Fitting a nanobody to a LuxR family transcriptional regulator

How does a protein grip a surface that is partly oily and partly charged? This site, on a LuxR family transcriptional regulator from Rhodospirillales, mixes leucines and valines with acidic side chains, an arginine and exposed backbone. A binder must cover the nonpolar parts without stranding polar groups away from water.

The target sequence, possibly one domain of the protein: MHQNAAVAASPSGPVAPPPPPRLTPRERQCLSLLGQGLLNKAIAHELGIARVTVDVHIASARRRLGARTREQALVKALRLDLIEVP

The starting nanobody: QVQLVESGGGLAKPGGSLRLSCVATGTGFRILIMGWYRQAPGKDRELVAEITTSGRTKYADSVKGRFTISRDDAKNAVYLQMSDLKSEDTAVYYCNIKAVYSGGGRVRLESYWGQGTRVTVSS

Structure prediction before any mutation:
């Protein structure tokens, strides 16, 4: 049995929603710059890292958000208030 | 492209009410934040109210308790219920939408503006 046995002794009520995904600082930075219209090469330049590293951060953000595309990842991150795009 | 159609402005007396509406049309976008700004003659455009997809709202202090923003995502519409109108509410009101657009191989958050609807409050 998992940890939830102790939670099952809690007051009966609506099941709490799962916690929102957490993004790393670099994942948030990459998504924020993506939302400003930058392509991955420009994001890499802005952050001083390799383009392939930006690719990895965006792919990781997509997995954490359950997003199939860069657009979906951006939309989900903004809807969950995980990033801001100035 | 997103196009915004505003309606509901006009003349009101102090203490009166108006309801502004704005409908977004177009393809290739996902609306995230909808809001209303206003610009009185000789002044800068200022935020009046905005509402996020999760339903969180933000209001200018000058309109708190008098104006209510709401949205209808099925219609891509945003509304501003203005009550207890005052002469200082006289302005051109602009619908604003922040949306994620995907086109030309880019994905970006973009800001779109309506052409404005005039609200005049005078006795």
């Amino acid at each position: 049995m998992h940890q939830n046995a102790a939670v099952a002794a809690s007051p009966s009520g609506p099941v709490a929603p799962p916690p929102p995904p957490r993004l790393t600082p670099r994942e948030r930075q990459c998504l924020s710059l993506l939302g400003q219209g930058l392509l991955n090469k420009a994001i890499a330049h802005e952050l001083g890292i390799a383009r392939v590293t930006v690719d990895v951060h965006i792919a990781s953000a997509r997995r954490r958000l359950g997003a199939r595309t860069r657009e979906q990842a951006l939309v989900k991150a903004l809807r969950l208030d995980l990033i801001e795009v100035p | 492209q997103v196009q915004l159609v505003e309606s509901g402005g006009g003349l009101a007396k102090p203490g009166g009410s108006l309801r502004l509406s704005c409908v977004a049309t177009g393809t290739g976008f996902r609306i995230l934040i909808m809001g209303w700004y206003r610009q009185a003659p000789g002044k800068d455009r200022e935020l009046v109210a905005e509402i996020t997809t999760s339903g969180r709202t933000k209001y200018a202090d000058s309109v708190k308790g008098r104006f209510t923003i709401s949205r209808d995502d099925a219609k891509n519409a945003v509304y501003l219920q203005m009550s207890d109108l005052k002469s200082e509410d006289t302005a051109v009101y602009y619908c604003n939408i922040k949306a994620v657009y995907s086109g030309g191989g880019r994905v970006r958050l973009e800001s779109y503006w309506g052409q404005g609807t005039r609200v005049t409050v005078s006795s």

All structures and outcomes here come from computation, and none from experiment. Numbering runs sequentially along each chain and follows no antibody scheme. Every mutation is in the nanobody, and each trial is compared with the parent, the best design so far.

Q: In CDR1, Arg30 sits near the like charge of target Arg79. In CDR3, Arg106 hydrogen-bonds to the backbone of target Gly37 and rests on target Leu39. What does p.Arg30His + p.Arg106Met do?

A: Predicted binding is about the same, and the parent stays. His30 hydrogen-bonds to target Glu71 and touches target Val75, while Met106 finds no steady partner. Relief of charge repulsion may offset the lost hold on Gly37.

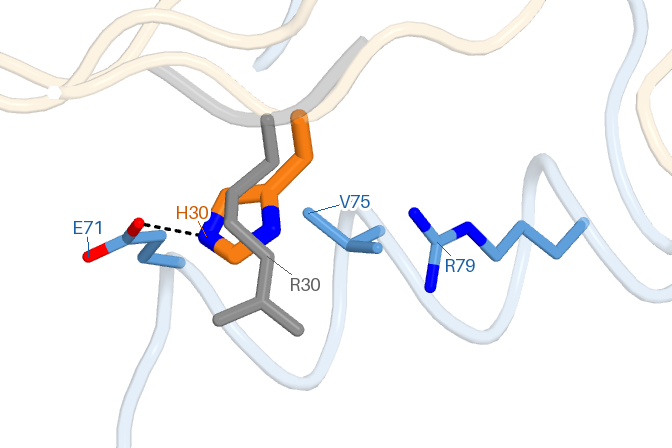
p.Arg30His with target Glu71, Val75 and Arg79; in the close-ups, old side chains are gray, new ones orange and target residues blue. Throughout, dashed lines are the polar contacts of just the one model drawn; the text counts only contacts that most of the models share.

Q: Leu32 in CDR1 lies against target Leu78 and Arg79, and Val107 in CDR3 against target Glu71. How does p.Leu32Asn + p.Val107Ile fare?

A: It is a poorer predicted binder and is dropped. The model cannot place it reliably, so there are no new contacts to read. An amide may suit Leu78 badly, or isoleucine may crowd its spot.

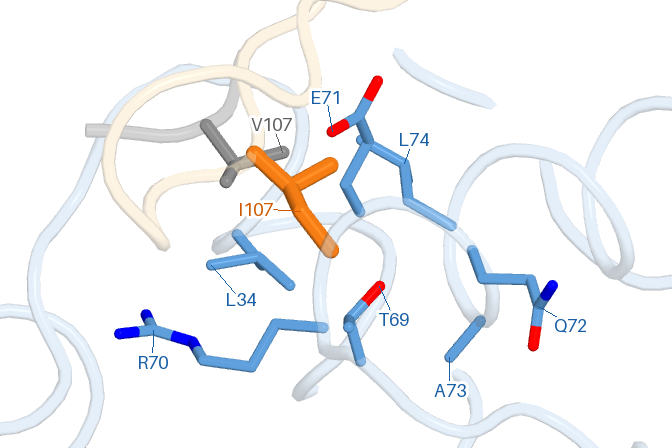
p.Val107Ile overlaid on the parent's pose, near target Leu34, Glu71 and Leu74.

Q: Within CDR3, Val100 touches target Leu74 and Val75. Leu109 touches target Leu78 and Val85 and makes a backbone-to-backbone hydrogen bond with target Gly35. What follows from p.Val100Met + p.Leu109Pro?

A: The variant underperforms in silico, with no dependable binding geometry, and is set aside. Proline has no backbone NH and could disrupt the pairing with Gly35, though methionine may share the blame.

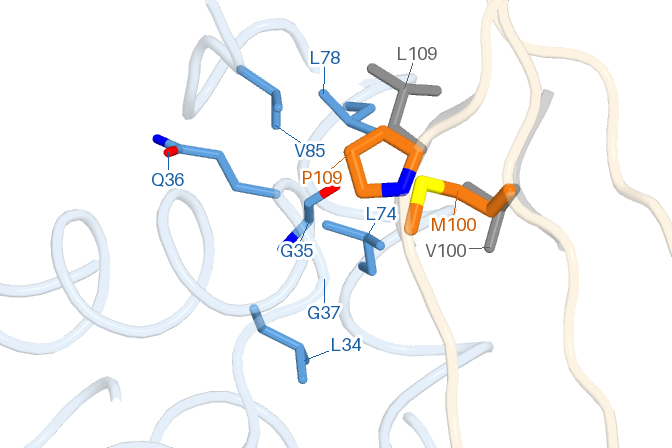
p.Val100Met + p.Leu109Pro overlaid on the parent's pose, near target Gly35, Leu74 and Leu78.

Q: Ile31 in CDR1 has no steady contact, while its neighbor Leu32 meets target Leu78 and Arg79. What about p.Ile31Thr + p.Leu32Val?

A: Predicted binding is stronger, and this becomes the parent. Thr31 hydrogen-bonds through its backbone to Arg79, and Val32 keeps the contact with Leu78. Since any residue has a backbone, the pair probably helps by letting the loop settle differently.

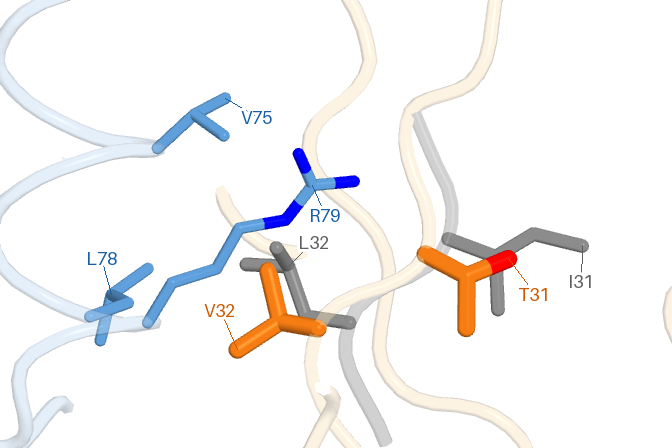
p.Ile31Thr + p.Leu32Val with target Val75, Leu78 and Arg79.

Q: In this parent, Arg106 only grazes target Gly37. What happens with p.Arg106Phe?

A: The design is less likely to bind, by the model, and is not kept. Phe106 makes no steady contact, and binder Arg30 no longer sits near target Arg79. These changes do not readily explain the decline.

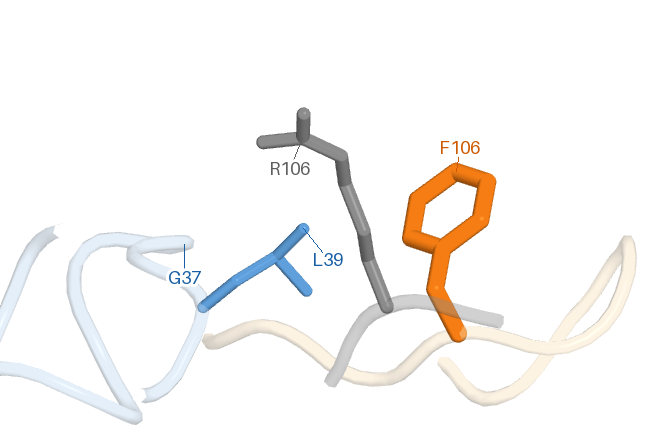
p.Arg106Phe with target Gly37 and Leu39.

Q: Thr53 in CDR2 rests against target Arg79. What does p.Thr53Trp bring?

A: A far better predicted binder, which takes over as parent. Trp53 meets the same arginine. Its broad indole ring plausibly covers more of that long side chain, and aromatic faces interact favorably with positive charge. This mutation came alone, so the credit is its own.

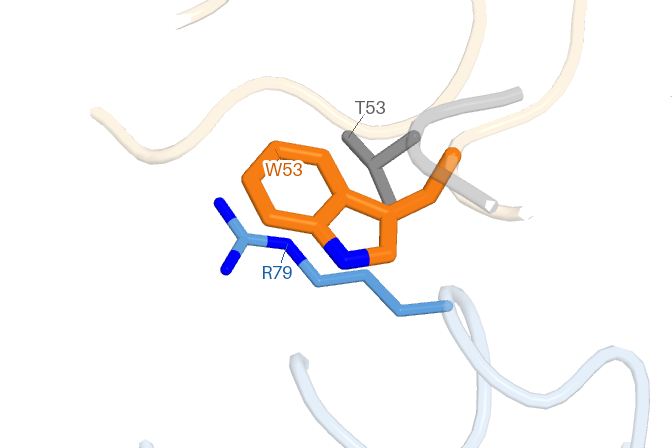
p.Thr53Trp with target Arg79.

Q: Ser54 in CDR2 brushes target Arg79 and Asp81, and Val107 still leans on target Glu71. Where does p.Ser54Gly + p.Val107Thr lead?

A: Predicted binding is much weaker, and the parent stands. No convincing complex emerges. Glycine may loosen the loop carrying Trp53, or threonine may be too polar a substitute for valine.

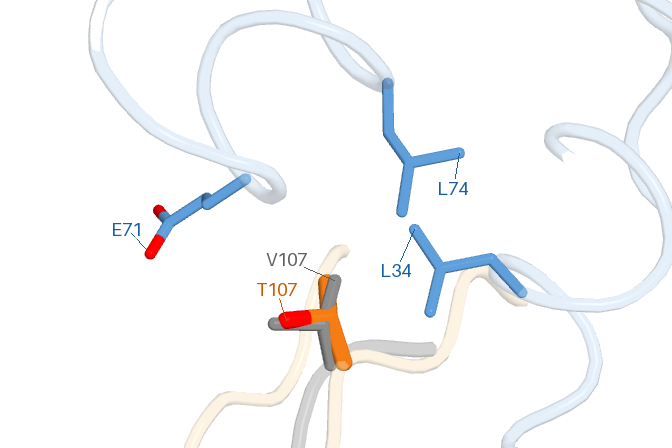
p.Val107Thr with target Leu34, Glu71 and Leu74.

Q: Val32 touches target Leu78, and Ile33 beside it has no lasting partner. How does p.Val32Arg + p.Ile33Trp compare?

A: It underperforms badly in silico and is discarded, its position on the target uncertain. Arg32 would bring positive charge near target Arg79, and Trp33 adds considerable bulk. Either could disturb CDR1.

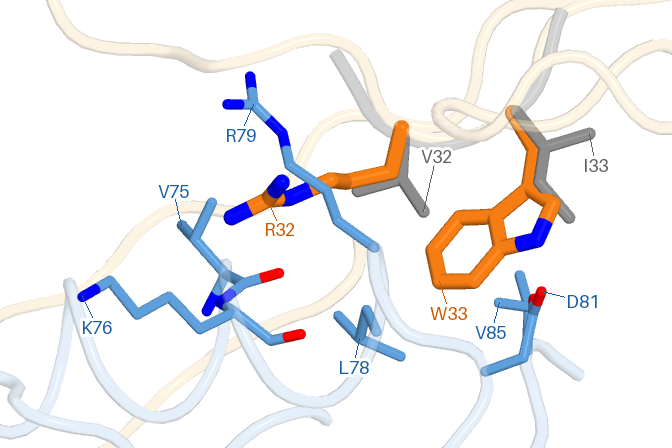
p.Val32Arg + p.Ile33Trp overlaid on the parent's pose, near target Leu78, Arg79 and Val85.

Q: Val32 still rests on target Leu78, while Thr52 in CDR2 hardly reaches target Asp81. What comes of p.Val32Ile + p.Thr52Arg?

A: This design outperforms the parent in silico and replaces it. Ile32 spans target Val75, Leu78 and Arg79, and Arg52 forms a salt bridge with Asp81. Fuller packing and a matched charge are both plausible reasons, and this trial cannot separate them.

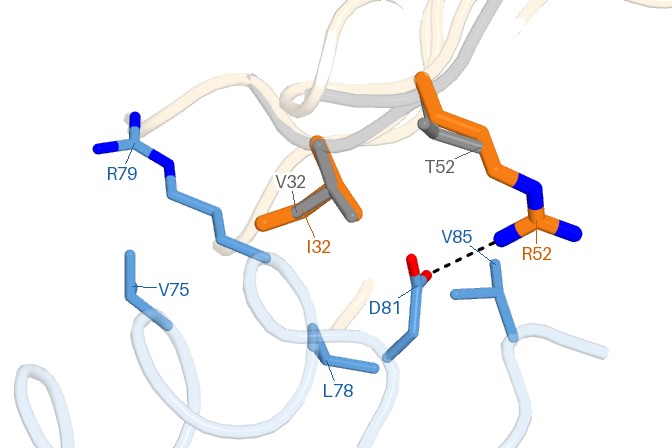
p.Val32Ile + p.Thr52Arg with target Val75, Leu78, Arg79 and Asp81.

Q: Trp53 lies on target Arg79, and Val100 on target Leu74 and Val75. What is the effect of p.Trp53Ser + p.Val100Leu?

A: The variant is far less likely to bind, by the model, and is rejected. Ser53 scarcely reaches Arg79, and Leu100 moves onto target Glu71. CDR2 gains other contacts, but CDR1 loses its hydrogen bond to Arg79 and its packing on target Val75 and Val85. Removing the ring probably costs much, though leucine may also displace the binder.

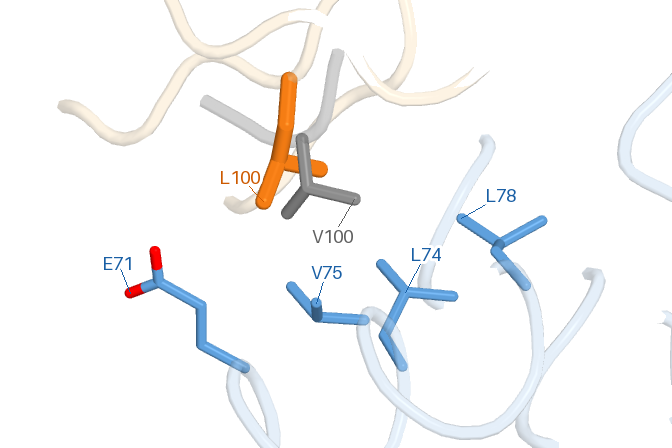
p.Val100Leu with target Glu71, Leu74, Val75 and Leu78.

Q: Take Val100 again, against target Leu74 and Val75. What does p.Val100Ala do by itself?

A: It gives a poorer predicted binder, so valine stays. Ala100 only skims Val75. Binder Val107 picks up target Leu34 and Leu74, while binder Leu109 stops packing against target Gly35. Alanine seems too small to cover this nonpolar patch.

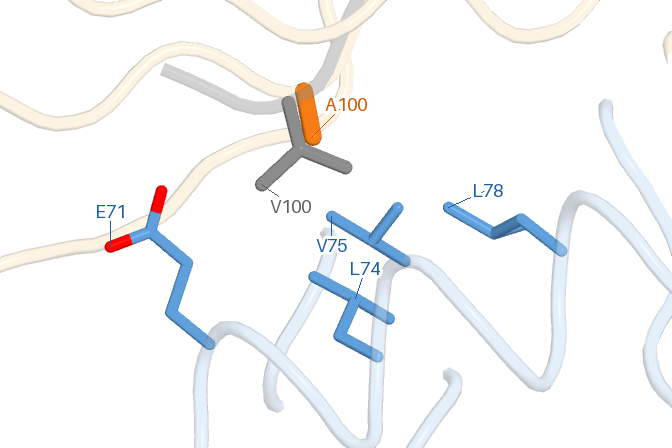
p.Val100Ala with target Glu71, Leu74, Val75 and Leu78.

Q: Lys98 in CDR3 touches target Val85, and Val107 touches target Glu71. How does p.Lys98Pro + p.Val107Leu turn out?

A: Predicted binding is far weaker, no trustworthy pose is found, and the parent remains. Proline could distort the strand entering CDR3, and leucine lacks the branching near the backbone that favors an extended chain.

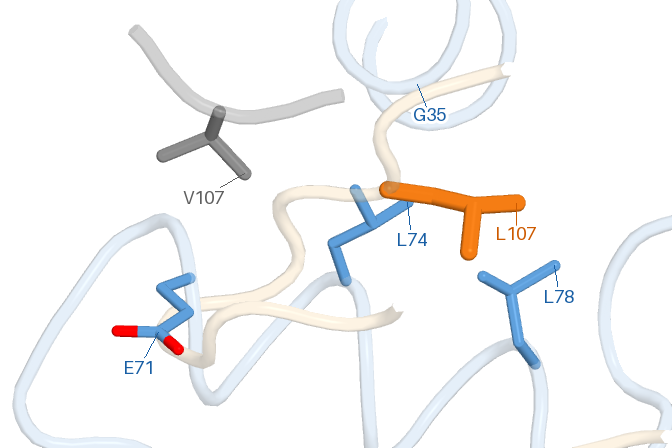
p.Val107Leu overlaid on the parent's pose, near target Glu71, Leu74 and Leu78.

Q: With Trp53 resting on target Arg79, what does p.Trp53Pro change?

A: The variant underperforms in silico, and tryptophan is retained. Pro53 still touches Arg79, and binder Arg52 adds packing against target Asp81. Threonine also touched Arg79, so contact alone appears insufficient; the large aromatic face is the likely advantage.

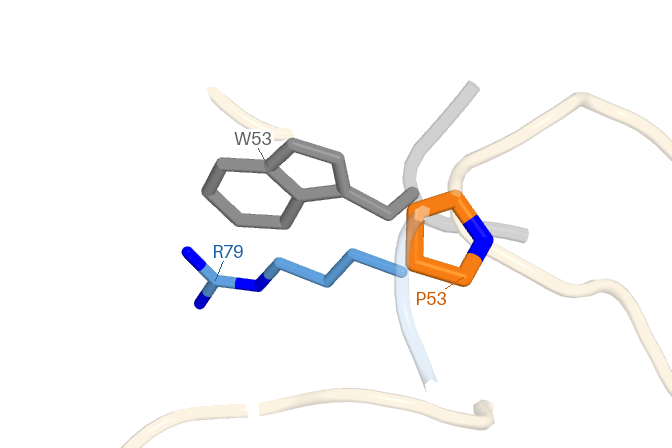
p.Trp53Pro with target Arg79.

Q: Val107 meets target Glu71, and Arg108 next to it lies on target Gly37. What results from p.Val107Met + p.Arg108Pro?

A: A much poorer predicted binder, which the model cannot dock with confidence and which goes no further. Proline may bend the backbone just before Leu109 pairs with target Gly35, but methionine's part is unknown.

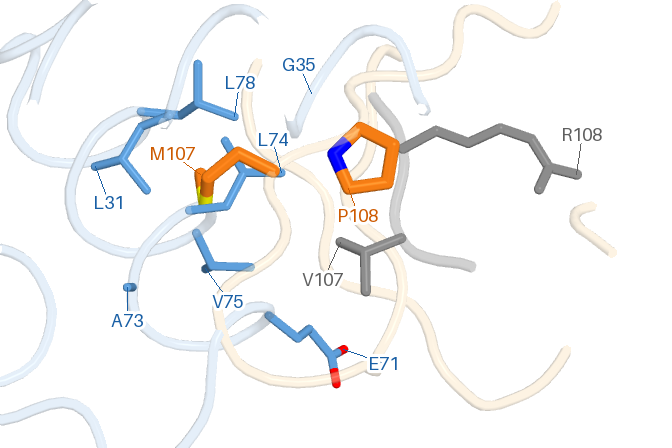
p.Val107Met + p.Arg108Pro overlaid on the parent's pose, near target Gly35, Glu71 and Leu74.

Q: Ile32 covers target Val75, Leu78 and Arg79. What happens with p.Ile32Thr?

A: Predicted binding hardly changes, and the parent is kept. Thr32 retains only Leu78, and binder Ile33 and Lys98 leave target Val85, but binder Arg52 gains a salt bridge with target Glu84. That may compensate. It also suggests that isoleucine's wider packing is dispensable, and that Arg52 may have mattered more when the two arrived together.

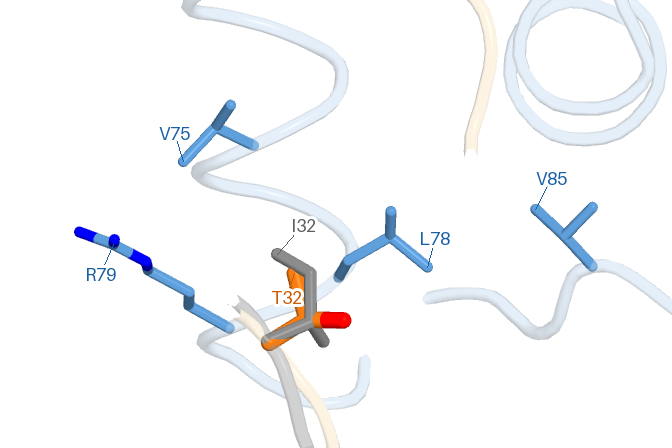
p.Ile32Thr with target Val75, Leu78, Arg79 and Val85.

Q: The backbone of Thr31 hydrogen-bonds to target Arg79. Leu109 pairs with the backbone of target Gly35 and lies against that residue and target Leu78. What about p.Thr31Trp + p.Leu109His?

A: The design is much less likely to bind, by the model, and is abandoned without a reliable pose. Tryptophan might unseat CDR1, or polar histidine might sit poorly against Leu78.

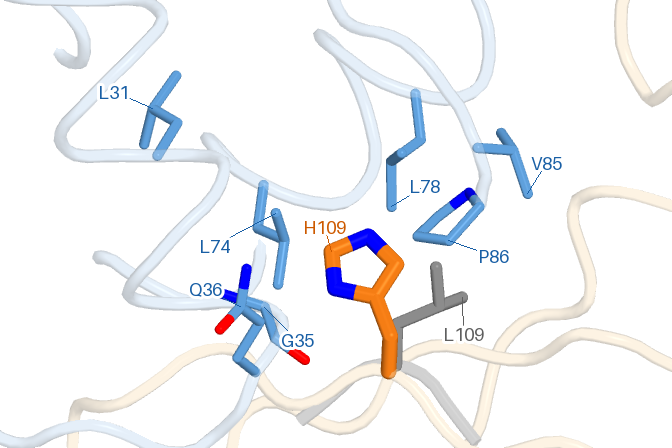
p.Thr31Trp + p.Leu109His overlaid on the parent's pose is shown at binder position 109, near target Gly35, Leu78 and Val85.

The best design overall carries p.Ile31Thr + p.Leu32Ile + p.Thr52Arg + p.Thr53Trp relative to the start. It is a far better predicted binder than the starting nanobody, and its interface is modelled with confidence.

Its sequence: QVQLVESGGGLAKPGGSLRLSCVATGTGFRTIIMGWYRQAPGKDRELVAEIRWSGRTKYADSVKGRFTISRDDAKNAVYLQMSDLKSEDTAVYYCNIKAVYSGGGRVRLESYWGQGTRVTVSS

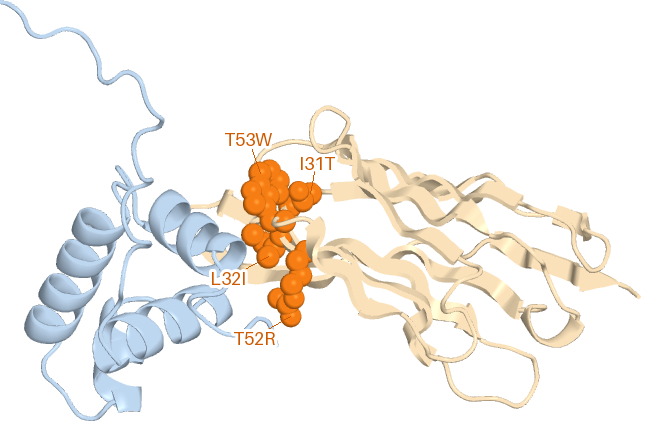
The whole final complex, with the target pale blue, the binder pale orange and side chains that differ from the start as orange spheres.

So what does this target want? The predictions most clearly favor a large aromatic side chain at binder position 53, against target Arg79. They also favor arginine at 52, facing target Asp81, and threonine at 31, whose backbone bonds to Arg79, although neither was tested alone. Position 32, on target Leu78, accepts a compact branched residue, whether isoleucine, valine or threonine.

In CDR3, the predictions favor keeping Val100 on target Leu74 and Val75, Arg106 and Arg108 by target Gly37, Val107 by target Glu71, and Leu109 paired with target Gly35. They disfavor serine or proline at 53, alanine at 100 and phenylalanine at 106. Proline in CDR3, replacements of Val107 or Leu109, and tryptophan at 31 or 33 all accompany weaker predicted binding, but only in paired mutations, so each remains a suspect without being proven the cause.